Antibody mutations against a bacterial Imm33-like protein

A glutamate on a helix was the most distinctive residue of this site, ringed by side chains from the starting antibody. It belonged to a bacterial Imm33-like domain-containing protein, of which the sequence here may be a single domain. The binder was an Fv, made of the variable domains of a heavy chain (HC) and a light chain (LC). Nothing here was measured: every structure and every effect on binding is a prediction.

Target sequence: MRSSKEVCLKFDVTPYPIDGGEKLGIAIETIGKLPINGMRLEPENGTCGWFIWCGEEFSEDDDFFKPLHVNHIGNYLPEIEPYLSLPPGFRFLIAGEYEDVWHDPELGSM

Starting antibody: VH: QVQLVQSGAEMKKPGASVKVSCKASGYTFIFYSMHWVRQAPGQGLEWMGWIRFLFGRTNYAQKFQDWVTMTRDTSINTAYMELRLRSDDTAVYYCARNSILSPYYENFDWGQGTLVTVSS VL: DIQMTQSPSFLSASVGDRVTITCRASQGIREWLAWYQQKPGKAPKLLIYAADKLRRGVPSRFGGSGSGTEFTLTISSLQPEDFATYYCQQTQVFPWTFGPGTKVEIK

Folding the sequences together gives this model.
């Protein structure tokens, strides 16, 4: 599994580290579907800013995302750990060897 | 499909303010941004800024930074754009919603527009 | 800010014609370009996102291409309902900017 430094180097960004005590949002009921989606907003209210869901569809229900401490992500989706140092404003899509990482200005500044 | 319904047309004088509302259909959803775009009569489209419903963060185009205030009320799924008007602000003002869970901007939906006429 | 230009500004065409509209950005925007159709008195309607991806429900006669600074919208066989103004929009950086529009009219 690649390191977060390797991912940030590949995409030419300065790492924005996560704190294991911070929380992210994860759509737990979607785990097992592909692709794995991540987006990072500015950290607020004890969150690292990450929101994670799986599959090609999402729900507009207000409980779609569940809070999860970052240090527990390895129990749910270890595949995303290398991407979690991407800075606010970044997205990723991954599925096996497929990978797409980009800056989305709607999510935040670089 | 989300439907966006905007408040009705307004006639104002320079120096007054206008507050345009934009209500999204369906249940409350906070993972979207509401953009505001205006179009002067016979002219093209001009992006003014956006508000993200989650936490209420805003980003204004520099041209509007001192003139516009964007707010939202998550309980009624409604965004507001308030603009302090100058004589050249006559335009149709559109709201446009993007779910930030849509990674390629593929689900942008637009309100019907609100004509704001500024006359002395 | 990124300036967007379109050519032609105005185009007269017949039903069944192939129509091509070009959009240029003042600096590289990769694939972050959208195409909109607007009819008089109506809101813009998204046709193409990410330069070449057709929005769900948009007829397959619409197509987009390009990357970087030059982009093209093509209508392969113009229909009566396609007479409208078409705008490109860059979504690479704020402020988002639109092209000045291309009006397509019946010949």
């Amino acid at each position: 599994m690649r390191s977060s430094k390797e991912v940030c180097l590949k995409f030419d960004v300065t790492p924005y580290p996560i704190d294991g005590g911070e929380k992210l949002g994860i759509a737990i009921e979607t785990i097992g579907k592909l692709p794995i989606n991540g987006m990072r907003l500015e950290p607020e209210n004890g969150t690292c800013g990450w929101f994670i869901w799986c599959g090609e569809e999402f729900s507009e229900d207000d409980d779609f995302f569940k809070p999860l401490h970052v240090n527990h992500i390895g129990n749910y989706l270890p595949e995303i750990e290398p991407y979690l140092s991407l800075p606010p404003g970044f997205r990723f899509l991954i599925a096996g060897e497929y990978e797409d990482v980009w800056h989305d200005p709607e999510l935040g500044s670089m | 499909q989300v439907q966006l319904v905007q408040s009705g047309a307004e006639m104002k004088k320079p120096g007054a303010s206008v507050k345009v509302s934009c209500k999204a259909s369906g249940y409350t959803f906070i993972f979207y941004s509401m953009h505001w775009v205006r179009q002067a009569p016979g002219q093209g489209l001009e992006w003014m800024g956006w508000i993200r419903f989650l936490f209420g963060r805003t980003n204004y185009a520099q041209k509007f930074q001192d003139w516009v205030t964007m707010t939202r009320d998550t309980s009624i799924n409604t965004a507001y754009m308030e603009l302090r008007l100058r004589s050249d602000d006559t335009a149709v003002y559109y709201c446009a919603r993007n779910s930030i869970l849509s990674p390629y901007y593929e689900n942008f939906d637009w309100g019907q527009g609100t004509l704001v006429t500024v006359s002395s | 800010d990124i300036q967007m230009t379109q050519s032609p500004s105005f185009l007269s065409a017949s039903v069944g014609d192939r129509v091509t509209i070009t959009c240029r950005a003042s600096q590289g925007i990769r694939e972050w370009l959208a195409w909109y159709q607007q009819k008089p008195g109506k809101a813009p309607k998204l046709l193409i996102y990410a330069a070449d991806k057709l929005r769900r429900g948009v007829p397959s006669r619409f197509g987009g291409s390009g990357s970087g600074t030059e982009f093209t919208l093509t209508i392969s066989s113009l229909q009566p309902e396609d007479f409208a103004t078409y705008y490109c929009q860059q979504t690479q950086v704020f402020p988002w900017t639109f092209g000045p529009g291309t009006k397509v009219e019946i010949k």

Numbering runs sequentially along each chain. Antibody residues carry HC or LC, and residues without a prefix are the target's.

The glutamate was E106, and it accepted hydrogen bonds from HC S33, HC H35 and HC N98. Nearby lay a hydrophobic surface formed by M39, F51, W53, F58 and F65, along with R91, W102 and the acidic E42, E44, E60 and D104. A script chose the mutations, and each design was built on the best one so far, the working design, and compared with it.

Design 1. HC F31Y left predicted binding about the same. In CDR-H1, the phenylalanine had rested against M39, F51 and F65. Tyrosine kept both aromatic neighbors but lost the methionine, and HC I100 lost its contact with E106. The added hydroxyl found no hydrogen-bond partner on the target, so it seemed to offer little on this nonpolar surface. The starting antibody remained the working design.

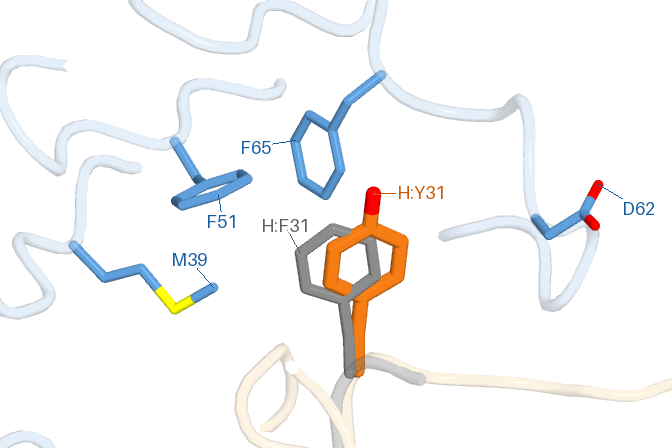
HC F31Y beside M39, F51, D62 and F65, with the old side chain in gray, the new one in orange and target residues in blue. Only one of the repeated predictions is pictured each time, with dashes for its possible hydrogen bonds; the text follows the consensus of the predictions, so the two can differ.

Design 2. HC S99Y+LC T91S brought a large predicted loss. Both original residues were marginal to the interface, HC S99 in CDR-H3 grazing F58 and LC T91 in CDR-L3 grazing P105. The mutant could not be placed reliably on the target, so there were no new contacts to read. A tyrosine may have been too bulky for the serine's place, but the two mutations could not be judged separately. Neither was kept.

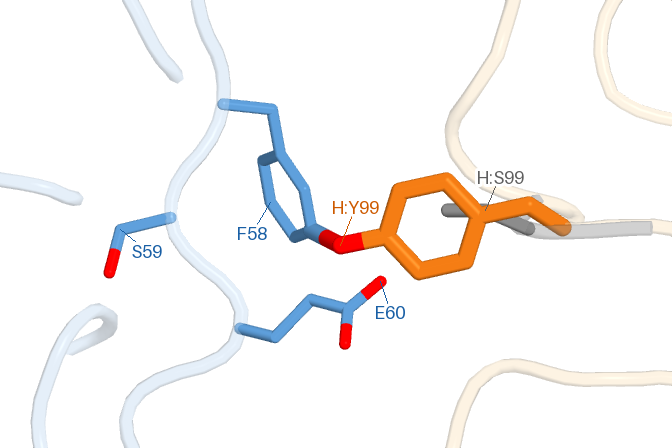
HC S99Y with target residues F58, S59 and E60.

Design 3. For HC S33K+HC Y105M, the predicted effect was strongly negative. HC S33 in CDR-H1 had hydrogen-bonded to E106, while HC Y105 in CDR-H3 had lain against E106 and hydrogen-bonded to D104. No dependable binding arrangement emerged after the change. Lysine might seem a natural partner for glutamate, but it is much longer than serine and may not have fitted, and methionine lacks the tyrosine's hydroxyl. Either could have been responsible, and both were dropped.

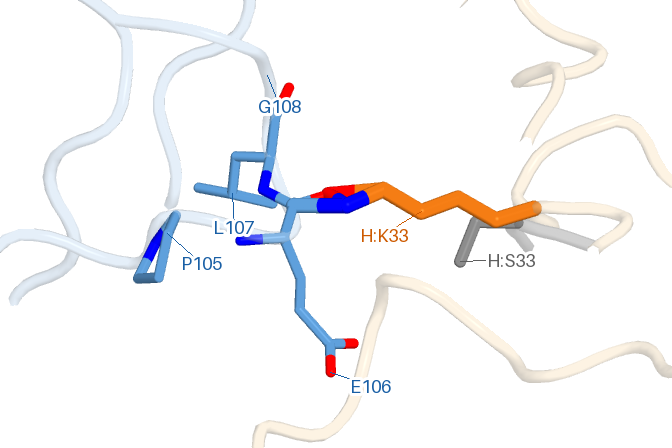
HC S33K near P105, E106, L107 and G108.

Design 4. HC P103E+LC T91V was computed to be highly unfavorable. The CDR-H3 proline had sat against R91 and W102, and LC T91 had only brushed P105. The mutant's position on the target was uncertain, leaving no evidence that the glutamate paired with R91. Proline both restrains a loop and offers a nonpolar ring to a tryptophan, and losing these properties may have mattered, although the valine could also have contributed. The working design stood.

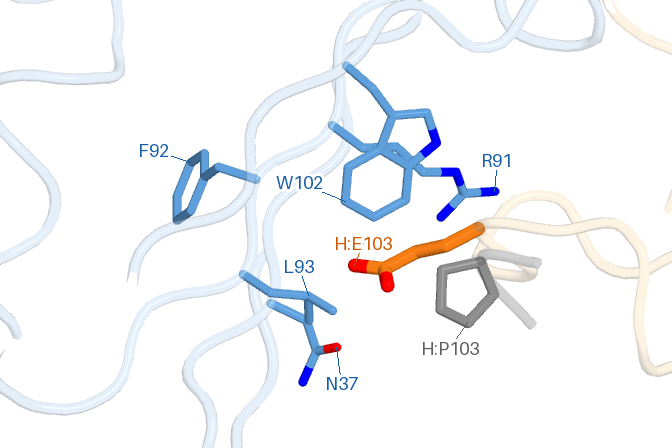
HC P103E laid onto the earlier design's pose, with N37, R91, F92, L93 and W102.

Design 5. With HC S33D+HC H35R, predicted binding was far weaker. Both CDR-H1 residues had been hydrogen-bond partners of E106, and the model found no convincing complex without them. Aspartate would put a negative charge beside the glutamate, while arginine would need more room than histidine. Compact, neutral donors probably suited this spot better, though the pair did not reveal which mutation cost more. It was discarded.

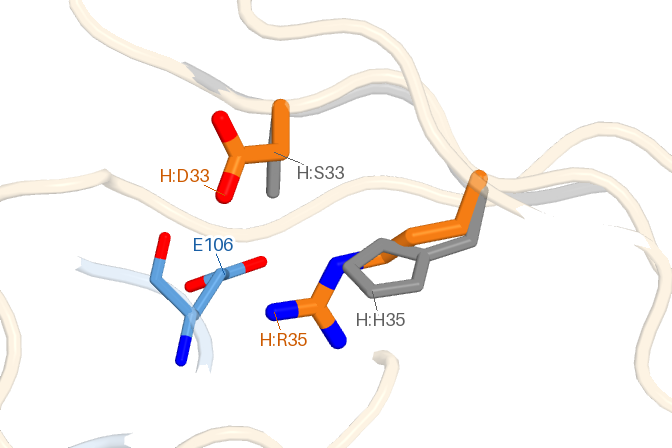
HC S33D+HC H35R laid onto the earlier design's pose beside E106.

Design 6. HC L101R produced a large predicted loss on its own. This CDR-H3 leucine had nestled among M39, W53, F58 and F65, and with arginine the antibody had no trustworthy placement. Burying a long, charged side chain among nonpolar groups is costly, which suggested that this hollow needed something oily and of suitable size. Leucine stayed.

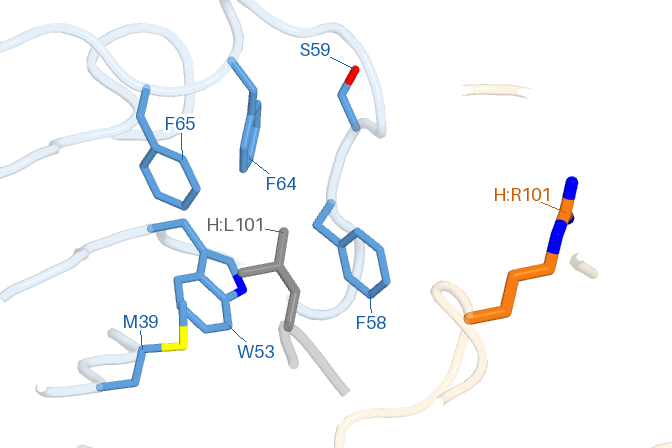
HC L101R laid onto the earlier design's pose among M39, W53, F58, S59, F64 and F65.

Design 7. The predicted effect of HC F29L+HC Y104I was negative. HC F29 in CDR-H1 had leaned on E60, and HC Y104 in CDR-H3 on W102. Neither replacement held a consistent contact with the target. Both remained hydrophobic, but the shorter, branched side chains apparently failed to reach the surfaces that the rings had touched. How the loss divided between them was unknown, and neither was carried forward.

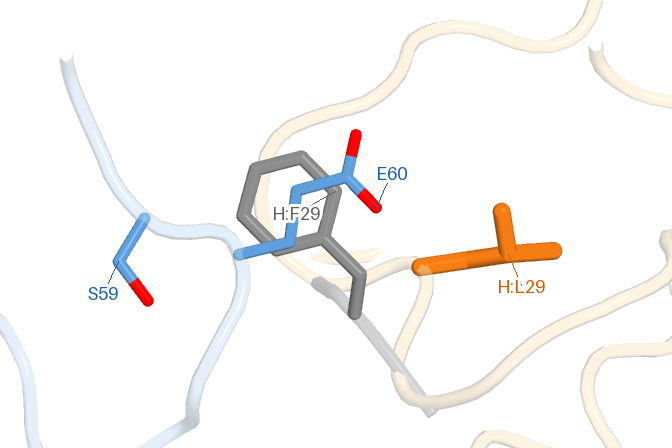
HC F29L next to S59 and E60.

Design 8. HC F29H+HC P103D was computed to be very unfavorable. Histidine preserved the contact with E60, while aspartate kept W102 but lost R91 despite their opposite charges. Elsewhere, HC Y104 came off W102 and HC H35 stopped packing against E106. HC R52 gained a salt bridge to E42, and the HC S102 backbone a hydrogen bond to R91, without making up the difference. As in design 4, replacing the proline with an acid may have disturbed CDR-H3, but it was never tested alone. The starting antibody was retained.

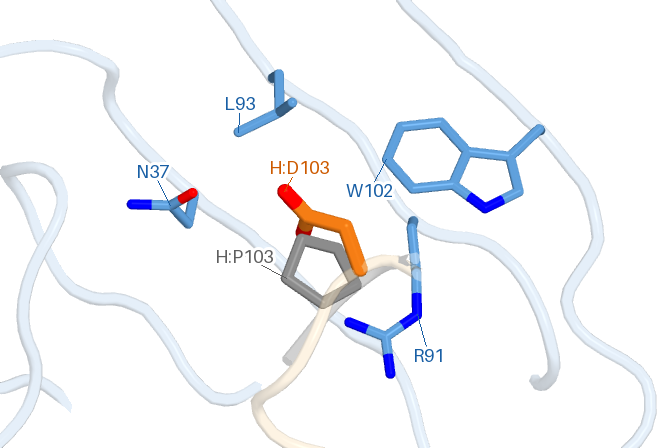
HC P103D with N37, R91, L93 and W102.

Design 9. HC S102Y made predicted binding much weaker. The serine in CDR-H3 had only skimmed F58 and R91, yet the tyrosine mutant yielded no reliable complex. The likeliest reading was that a large ring had no room there or altered the loop's shape. A light contact evidently did not guarantee spare space, and serine was kept.

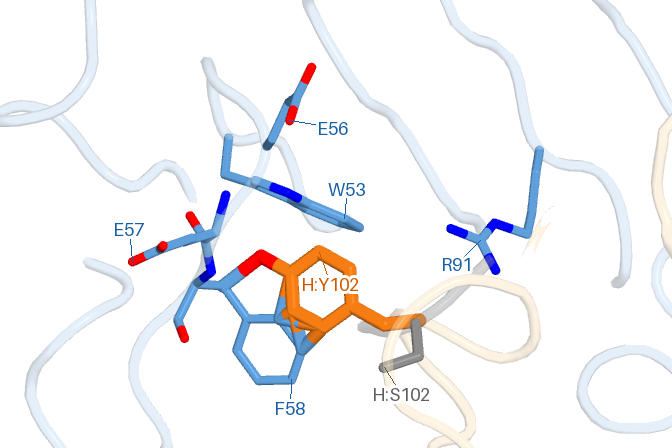
HC S102Y near W53, E56, E57, F58 and R91.

Design 10. For HC L101W, the result was a large predicted loss. Leucine's contacts with M39, W53, F58 and F65 gave way to an arrangement too uncertain to interpret. Tryptophan is largely nonpolar, so charge alone could not account for both this result and design 6. Both replacements were larger than leucine, pointing to limited room in the hollow. The working design did not change.

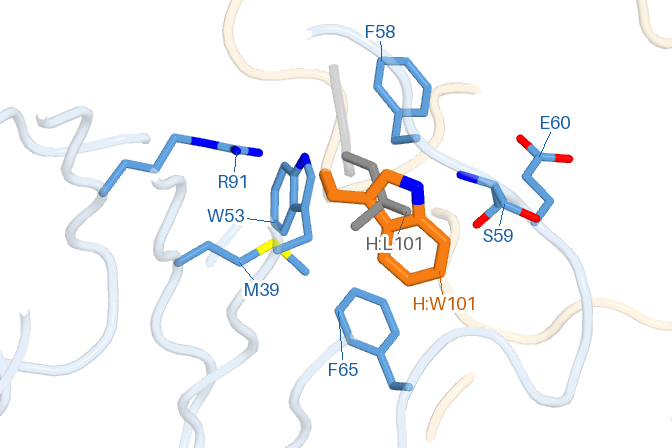
HC L101W among M39, W53, F58, S59, E60, F65 and R91.

Design 11. HC F29N+LC W96Y brought a large predicted gain. Asparagine stayed against E60 and added a hydrogen bond to its backbone, which phenylalanine's side chain could not make. In CDR-L3, tyrosine settled against P105, which tryptophan had hardly reached. HC W50 gained a hydrogen bond to E106, HC R52 a salt bridge to E42, and HC L54 a contact with L41, while HC S33 and HC H35 packed less closely on E106. A polar link at the E60 loop and a better fit at the helix could each have helped. Both mutations entered the new working design.

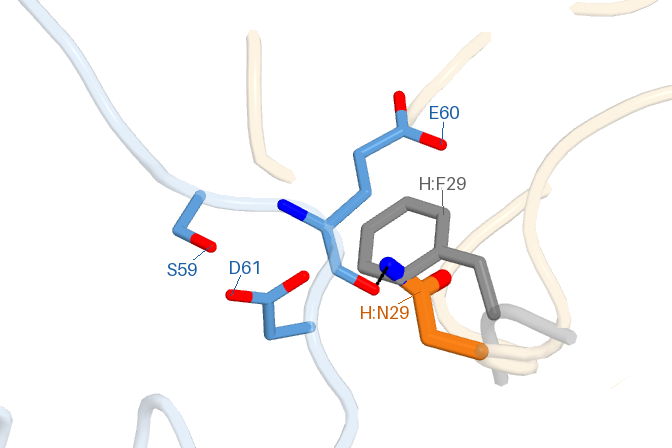
HC F29N beside S59, E60 and D61.

Design 12. LC V93M was computed to be roughly neutral. Valine in CDR-L3 had made only glancing contact with P105, and the longer methionine did the same. The position appeared to lie at the rim, where extra length found little to hold. Design 11 remained the working design.

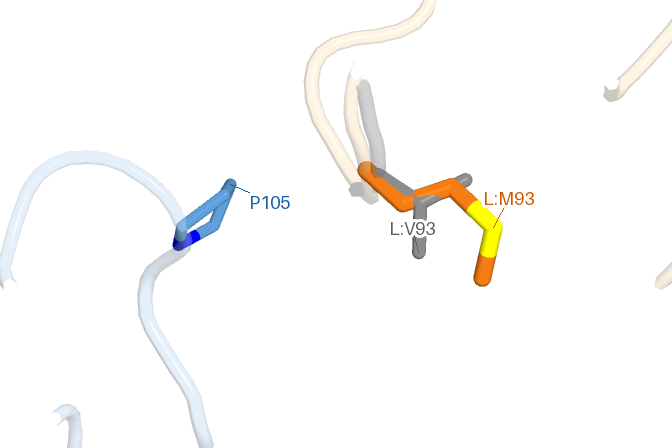
LC V93M next to P105.

Design 13. With HC Y105D+LC F94I, the predicted effect was sharply negative. The tyrosine had touched D104 and E106 and hydrogen-bonded to the former, whereas aspartate brought its own negative charge close to both. In CDR-L3, isoleucine kept the phenylalanine's contact with P105 but lost E106. HC W50 also lost its hydrogen bond to E106 and HC F55 its contact with E42, and new packing by HC S33, HC R52 and HC L54 did not compensate. Repulsion was a plausible cause, though the LC mutation may have shared in it. Both were set aside.

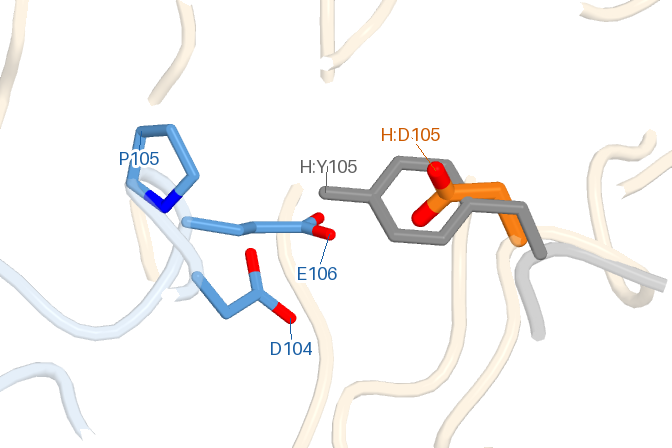
HC Y105D with D104, P105 and E106.

Design 14. HC N98R was computed to be favorable. The CDR-H3 asparagine had offered E106 a hydrogen bond, while arginine lay against it and formed salt bridges with both E106 and D104. LC Y96 now touched and hydrogen-bonded to E106 as well, and HC R52 reached L41. The arginine also approached the positively charged R91, but pairing with the acids apparently outweighed that cost. This became the working design.

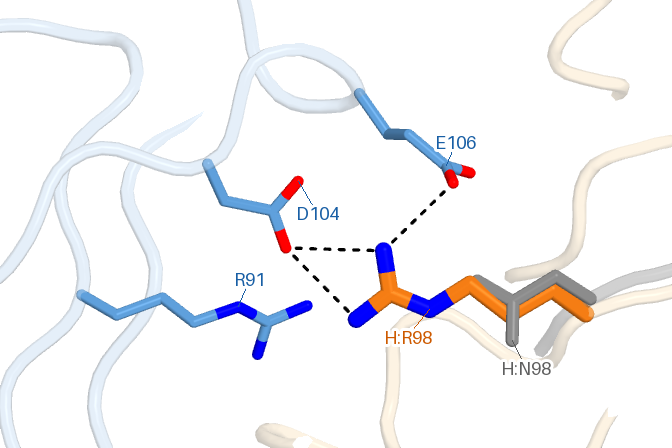
HC N98R among R91, D104 and E106.

Design 15. Predicted binding was stronger with HC F31L+HC I100L. In CDR-H1, leucine met the same M39, F51 and F65 as phenylalanine had. In CDR-H3, leucine kept the isoleucine's contacts with M39 and L107 and its backbone hydrogen bond to R91. Nearby, HC P103 gained R91 and lost L93, and HC L101 lost M39. These contacts did not explain the gain, which may have come from subtler shape matching at either position. Both mutations were kept.

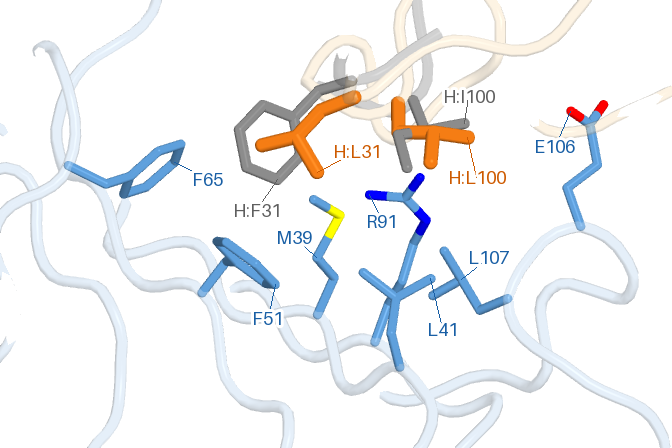
HC F31L+HC I100L with M39, L41, F51, F65, R91, E106 and L107.

Design 15 was the best overall, carrying HC F29N+HC F31L+HC N98R+HC I100L+LC W96Y. Its predicted binding was far stronger than that of the starting antibody, and its interface was modelled with confidence.

Final antibody: VH: QVQLVQSGAEMKKPGASVKVSCKASGYTNILYSMHWVRQAPGQGLEWMGWIRFLFGRTNYAQKFQDWVTMTRDTSINTAYMELRLRSDDTAVYYCARRSLLSPYYENFDWGQGTLVTVSS VL: DIQMTQSPSFLSASVGDRVTITCRASQGIREWLAWYQQKPGKAPKLLIYAADKLRRGVPSRFGGSGSGTEFTLTISSLQPEDFATYYCQQTQVFPYTFGPGTKVEIK

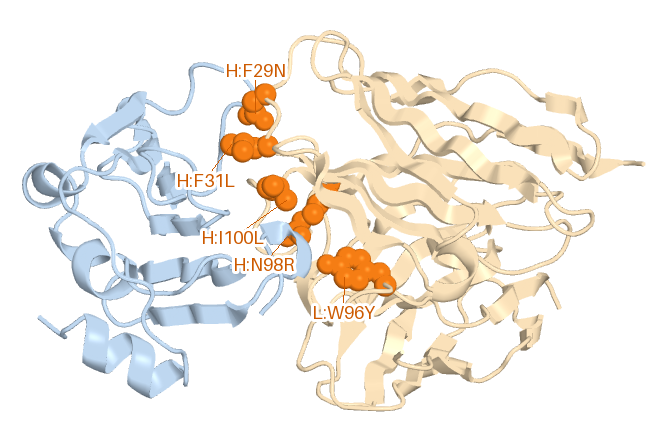
The whole final complex, with the target in pale blue, the antibody in pale orange and side chains that differ from the start as orange spheres.

For this target, the predictions favored surrounding E106 with hydrogen-bond donors: HC S33, HC H35, HC W50 and LC Y96, together with an arginine at HC 98 that also reached D104. HC R52 held the backbone of E106 and L107 and joined HC R57 in pairing with E42. The hydrophobic surface was best served by moderately sized nonpolar side chains, with leucines at HC 31, HC 100 and HC 101. HC P103, HC Y104 and LC W32 covered W102, the rings of LC F94 and LC Y96 covered P105, and an asparagine at HC 29 engaged the E60 backbone.

The clearest predicted warnings were against larger side chains at HC 101 and a bulky ring at HC 102. Paired mutations also suggested avoiding acids near D104 and E106, acids in place of HC P103, and long basic residues at HC 33 or HC 35. Positive charge was favored where it could reach the target's acids, and apparently only where it had room to fit.